Substitutions in a minibinder against Clostridium anti-sigma F factor

A lone tyrosine was the most distinctive residue of the binding site on Clostridium anti-sigma F factor, a helical surface that also carried isoleucines, lysines and a glycine. The starting design was a 72-residue minibinder. All structures and binding outcomes reported here came from computation, and none was measured.

Target sequence: MINVPNNNINIELLEYQANIKGIFDIKSIGSIIKTCHKEAISKYRNKSISNKFATCLYELIANAVEHGNENSNNKYVHINIAFLSNKITLRVEDEGQGFSWENYNYNFEESYEYRGRGLKIVKYYCDDLKFNHKGNIAYACIFI

Starting binder sequence: METLKEKIKKLAKKAKESPNPGLAAFFGGLAAKDAAEEAGLPEEEAEKLDDGVQDFALSKDDDFDVDKVLAQ

This is the structural model for those sequences.
């Protein structure tokens, strides 16, 4: 049974996918990450890959909540994960206005309130990070 | 010489003091679960310590009580 903090979070676990839609806070992000981390451990039996995945997923959801949706109580985050034999794919969509990801400085040294600070972490750990043109959908990939 | 309870209290405090509280809570809990399993606790109790450390790290509480968590 998945421990969900409120009624605004729906989780669909399929054989090789997780599809999640919800309004998240810091505690509910943790709960979702725990569930998804267990799925990755079960499918790959690899702590290094599963921890990398959990870190990337956490930071992508946090970016969607904090910067995309601006901590709105009525905007959703849509999450689609594929657990494939050779990679994990992540798609995280917010309901915000997007951002100019083409000009984002992943190497910027200042360590505070820059939009998408976790995107630097995702870029470091994942094998690919891309956005749609608007910048409100992130796609990430972690090779096995 | 460090007891399991002392180790888990240190993990909980470290997670709570982290500048990245969400990730630290998650990995703090996972570390507590791993330590409990290594010490031979049943999976159910190891899960309680995982959840307990995560909740403590995100709470305003300043004292982590291993025995209280296990009694739940």
């Amino acid at each position: 049974m998945i421990n969900v903090p409120n009624n605004n979070i729906n989780i669909e676990l399929l054989e090789y996918q997780a599809n999640i839609k919800g309004i998240f806070d810091i505690k509910s992000i943790g709960s979702i990450i725990k569930t998804c981390h267990k799925e990755a451990i079960s499918k790959y039996r690899n702590k290094s890959i599963s921890n990398k995945f959990a870190t990337c997923l956490y930071e992508l959801i946090a970016n969607a909540v904090e910067h995309g949706n601006e901590n709105s109580n009525n905007k959703y985050v849509h999450i689609n994960i594929a657990f494939l034999s050779n990679k994990i794919t992540l798609r995280v969509e917010d309901e915000g206005q997007g951002f100019s990801w083409e000009n984002y400085n992943y190497n910027f040294e200042e360590s505070y309130e820059y939009r998408g600070r976790g995107l630097k972490i995702v870029k470091y750990y994942c094998d690919d990070l891309k956005f749609n043109h608007k910048g409100n959908i992130a796609y990430a990939c972690i090779f096995i | 010489m460090e007891t399991l309870k002392e180790k888990i209290k240190k993990l909980a405090k470290k997670a709570k003091e982290s500048p990245n509280p969400g990730l630290a809570a998650f990995f703090g809990g996972l570390a507590a679960k791993d330590a409990a399993e290594e010490a031979g606790l049943p999976e159910e109790e190891a899960e309680k310590l995982d959840d307990g450390v995560q909740d403590f790290a995100l709470s305003k509480d300043d004292d982590f009580d291993v025995d209280k968590v296990l009694a739940q």

At the start, binder helix 2 laid L23 against target T55, Y58 and E59, F26 against target I33, K34, H37 and A54, and F27 against target N51. Acidic residues on binder helix 3 paired with target K34 and K38. Each candidate was made from the current lead, the best design up to that point.

Candidate 1. The best guess for D34W/Q54N/L58Y was that it weakened binding. In the current lead, binder D34 formed a salt bridge with target K47, and binder L58 rested on target I26 and K27. Tryptophan could not keep that charge pair, but the variant had no reliable pose from which to identify the cause.

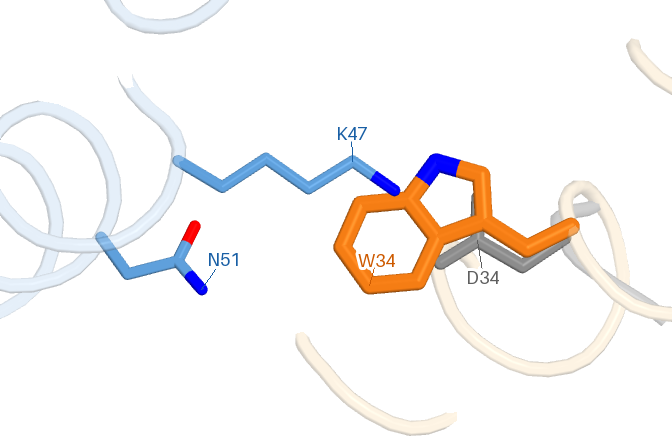
Binder D34W, laid onto the earlier design's pose, near target K47 and N51, with the old side chain gray, the new one orange and target residues blue. The close-ups each come from a single predicted structure, whose polar contacts are dashed; a bond that most other predictions lack is treated as absent in the text.

Candidate 2. With K13M/D50W/Q54Y, the binder was expected to hold the target more avidly. On helix 3, binder W50 traded a salt bridge with target K34 for packing against that lysine. Binder Y54, replacing a glutamine that only grazed the site, covered target G30 and hydrogen-bonded to the backbone of target I26 and G30. Glycine's lack of a side chain probably left room for the ring. Binder M13 made no lasting contact. All three substitutions were carried forward.

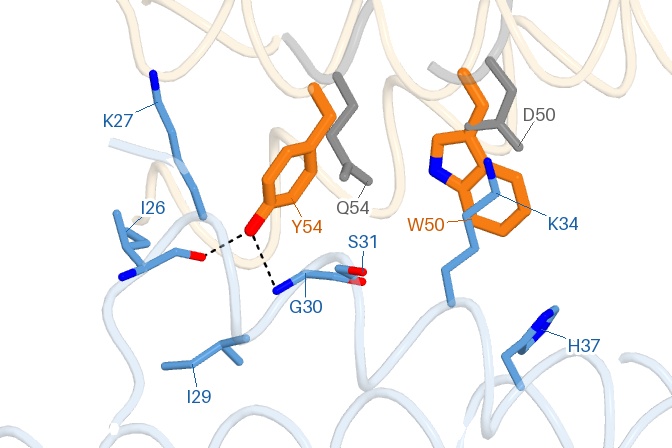
Binder Q54Y and D50W with target I26, G30, K34 and nearby residues.

Candidate 3. For G22F/W50M/Y54D, the computed call was binding sharply down. The model could not place this variant with confidence. It lacked both newly added aromatic rings, and it put a bulky side chain at binder position 22, where glycine had sat close to target I26 and Y58. Either lost packing or crowding could have been responsible.

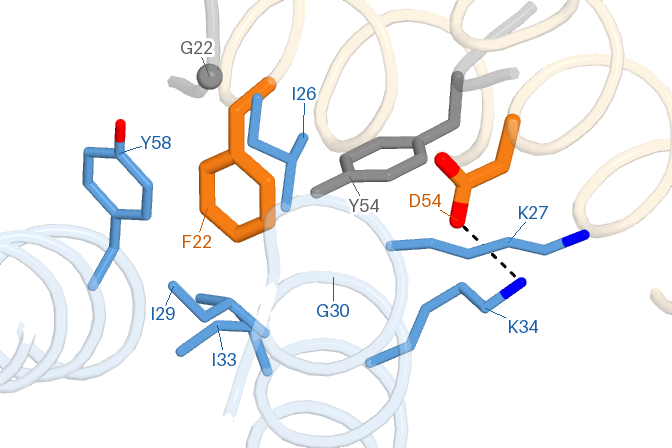
Binder Y54D and G22F with target I26, G30, Y58 and nearby residues.

Candidate 4. Set against N20R/G22L/L58E, the current lead was predicted to be the better binder. Binder loop residue N20 had hydrogen-bonded to target E59, and binder L58 had leaned on target I26. Arginine could in principle pair with a glutamate, whereas the new E58 was a poor match for an isoleucine. No dependable pose emerged to test either idea.

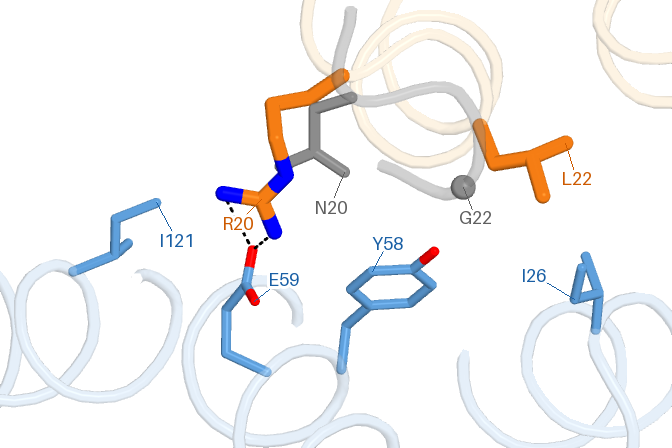
Binder N20R and G22L with target I26, Y58, E59 and I121.

Candidate 5. The model's estimate was that K33E/D55Q/K60P strengthened binding. Binder E33 formed a salt bridge with target K34, where the old lysine had made no stable contact. Binder Q55 settled against target K27, while loop residue P60 stayed off the target. Elsewhere, binder W50 reached target G30 and binder Y54 hydrogen-bonded to target Y58, although binder D51 lost its bridge to target K34. The charge reversal plausibly suited this lysine-rich surface, but its share was not isolated. All three substitutions entered the current lead.

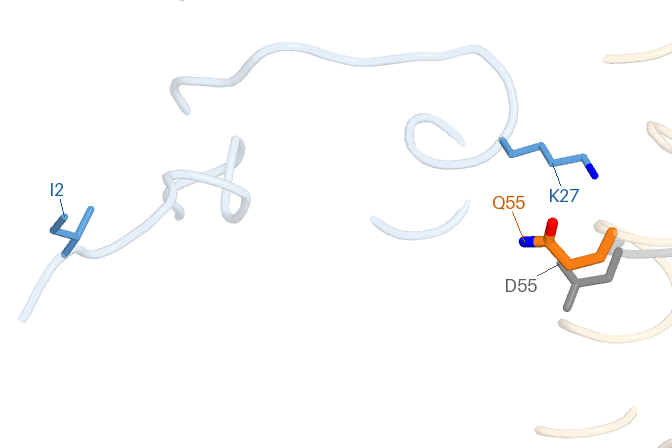
Binder D55Q with target I2 and K27.

Candidate 6. With G22Y/Q55E/L58E, the modelled binder held the target far less avidly. Binder Y22 gained contact with target I26, K27 and Y58, but binder L23 lost touch with target E59. Binder E55 only brushed target K27 despite their opposite charges, and binder E58 made no steady contact. The added ring evidently did not compensate, and may itself have disturbed the fit.

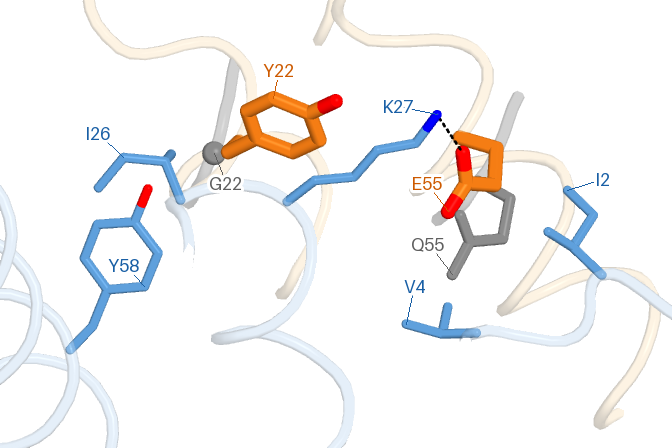
Binder G22Y and Q55E with target I26, K27, Y58 and nearby residues.

Candidate 7. The prediction for F26N/L30A/E43T was binding steeply down. In the current lead, binder F26 lay against target I33, K34 and A54, binder L30 against target K34, and binder E43 paired with target K38. Smaller side chains presumably gave up both nonpolar packing and a salt bridge, though the variant's pose was too uncertain to confirm this.

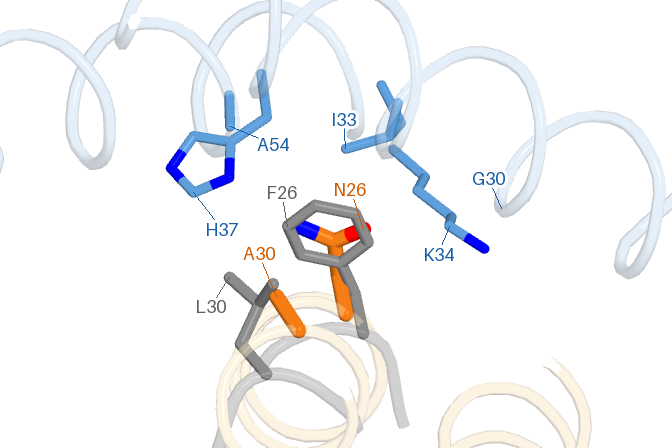
Binder F26N and L30A with target I33, K34, A54 and nearby residues.

Candidate 8. Had L23H/F27L/Y54N been adopted, predicted binding would have fallen far below that of the current lead. No trustworthy pose was found. The substitutions made the contact with target T55, Y58 and E59 more polar, removed the ring beside target N51, and left binder position 54 probably too short for the tyrosine's hydrogen bonds.

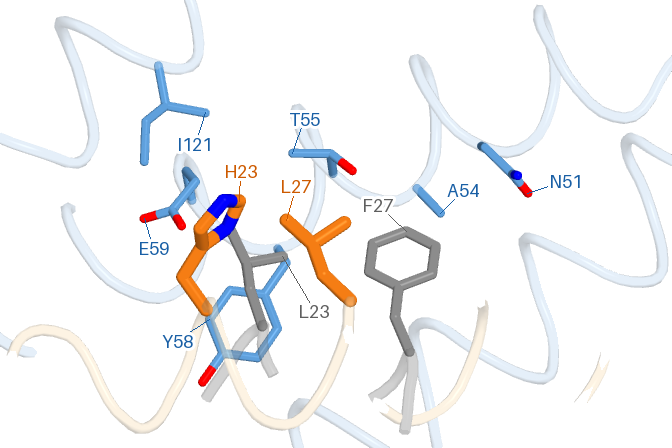
Binder L23H and F27L with target N51, T55, Y58 and nearby residues.

Candidate 9. The best guess for F27H/E37K/W50D was that it greatly weakened binding. Binder E37 had no stable contact to lose, so the likelier causes were a more polar ring beside target N51 and the loss of tryptophan over target G30 and K34. The variant's placement remained unresolved.

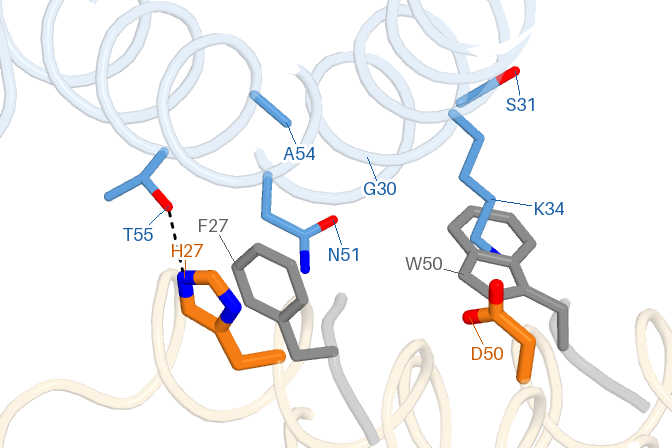
Binder W50D and F27H with target G30, K34, N51 and nearby residues.

Candidate 10. With L23D/F27M/E33D, the binder was expected to hold the target much less avidly. Aspartate at binder position 23 put a negative charge where leucine had touched target E59, suggesting repulsion. Binder M27 lacked the ring that met target N51, and the shorter binder D33 may have fallen short of target K34. Without a credible pose, these remained inferences.

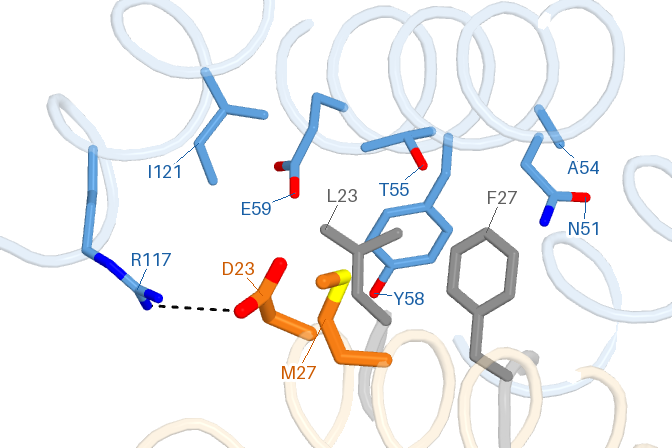
Binder L23D and F27M with target N51, Y58, E59 and nearby residues.

Candidate 11. For F26I/F27W/L58I, the computed call was binding far down. Binder I26 kept target I33 and reached target Y58 but lost target K34 and A54, while binder W27 met target Y125 instead of N51. Binder Y54 lost its hydrogen bond to target Y58. Gains included binder I58 against target I26, binder L30 against target H37 and a bridge from binder E47 to target K38. Shape therefore seemed to matter beyond hydrophobicity alone.

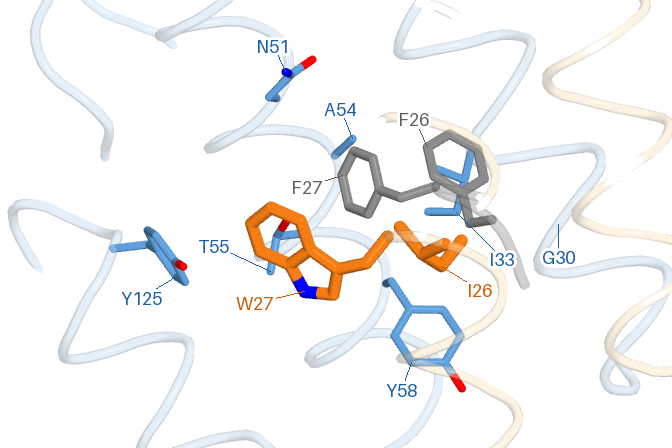
Binder F26I and F27W with target I33, N51, Y58, Y125 and nearby residues.

Candidate 12. Compared with L23K/F26Y, the current lead was predicted to remain the better binder. Binder Y26 hydrogen-bonded to target H37 and the backbone of target K34, but no longer touched target A54. Binder K23 kept only target T55 and formed no salt bridge with target E59. Binder Y54 again lost its bond to target Y58. The new hydrogen bonds apparently did not repay these losses.

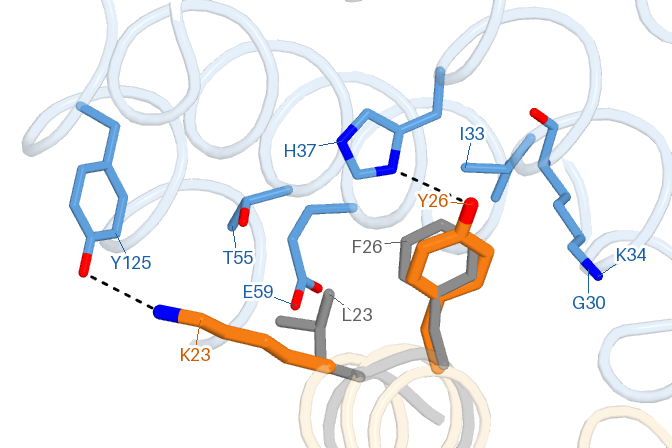
Binder F26Y and L23K with target K34, H37, T55, E59 and nearby residues.

Candidate 13. The model's estimate was that L23E/F27L/E47L weakened binding severely, and it offered no firm pose. As in candidate 10, an acid replaced the binder leucine next to target E59, and the ring beside target N51 was removed. Binder E47 had only skimmed target K34, so its replacement probably mattered less.

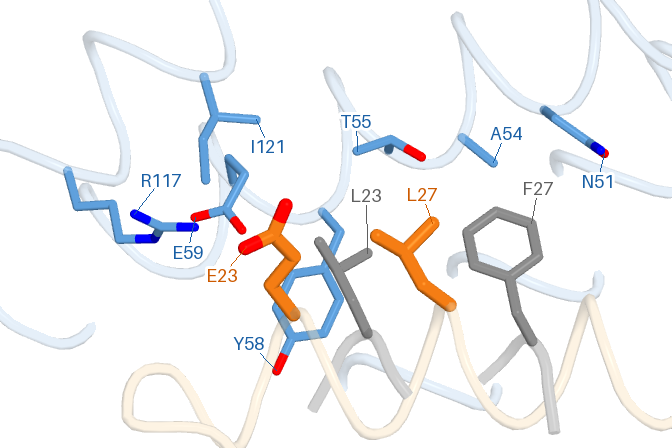
Binder L23E and F27L with target N51, Y58, E59 and nearby residues.

Candidate 14. With F27I/E43Q/Q55V, the modelled binder held the target far less avidly. None of the new side chains kept a steady contact, so the links to target N51, K38 and K27 from these positions disappeared. Binder G22 and F26 gained contacts with target Y58, and binder E47 took over the bridge to target K38, but this was apparently insufficient.

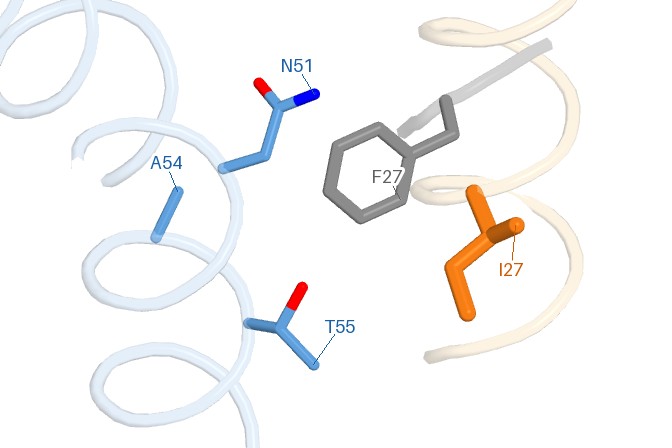
Binder F27I with target N51, A54 and T55.

Candidate 15. The prediction for F26H/F27M/E43F was binding heavily down. Both helix 2 phenylalanines of the binder were replaced, along with the glutamate that paired with target K38. Histidine was probably too polar for target I33 and A54, although the complex was modelled too uncertainly to separate the effects.

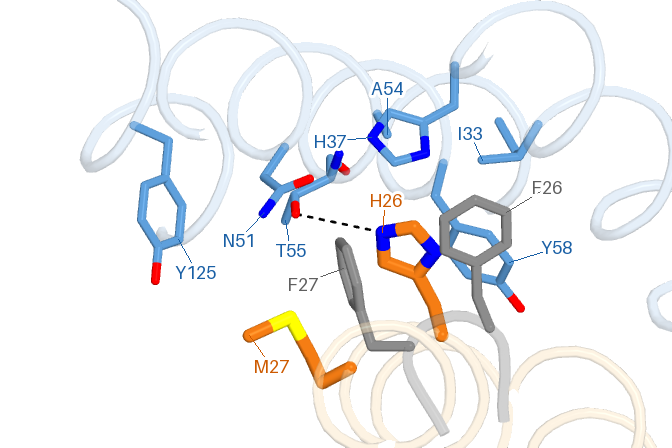
Binder F26H and F27M with target I33, N51, A54 and nearby residues.

Candidate 16. With G28L/E45L in place, the current lead was predicted to be outperformed by a wide margin. Neither binder position made steady contact with the target before or after. Binder W50 gained target S31 and binder Q55 hydrogen-bonded to the backbone of target K27, while binder L23 lost target E59 and binder Y54 lost its bond to target Y58. These shifts did not explain so large a gain. Leucine favors helices more than glycine does, so a better-stabilized binder fold was one possibility. Both substitutions were kept.

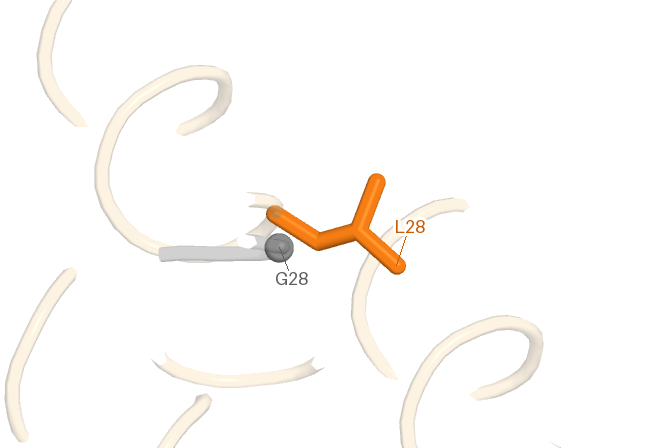
Binder G28L, with no target residue close enough to be drawn.

Candidate 16 was the best design overall, with a confidently modelled interface and far stronger predicted binding than the start. It carried K13M/G28L/K33E/E45L/D50W/Q54Y/D55Q/K60P.

Final binder sequence: METLKEKIKKLAMKAKESPNPGLAAFFLGLAAEDAAEEAGLPEELAEKLWDGVYQFALSPDDDFDVDKVLAQ

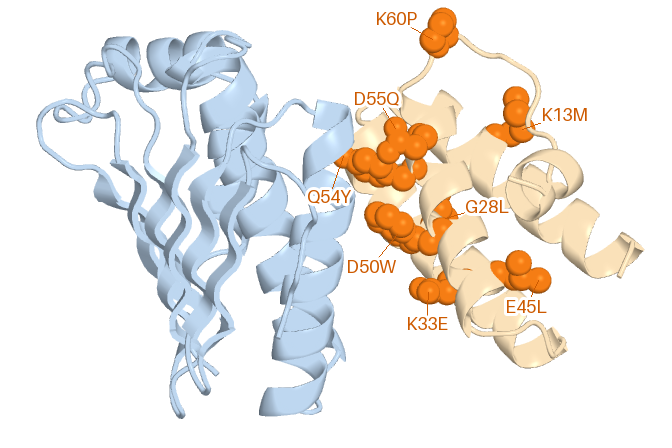
The final complex, with the target pale blue, the binder pale orange and side chains that differ from the start as orange spheres.

The predictions favored a nonpolar core on binder helix 2: leucine at 23 against target T55 and Y58, phenylalanine at 26 against target I33, K34, H37 and A54, and phenylalanine at 27 against target N51. On binder helix 3, they favored large aromatics over target G30, with W50 also covering target S31 and K34, and Y54 hydrogen-bonding to the backbone of target I26. Around this core, binder E33 and E47 paired with target K34, binder N20 bonded to target E59, binder Q55 to the backbone of target K27, and binder L58 rested on target I26 and K27. Leucines at binder positions 28 and 45 were favored as a pair, away from the interface.

Because substitutions were always tested in groups, the cautions apply to patterns and not to isolated effects. The predictions disfavored polar or charged residues at binder position 23, replacement of either core phenylalanine, bulk in place of binder G22, glutamate at binder position 58, and loss of the aromatic rings at binder positions 50 and 54.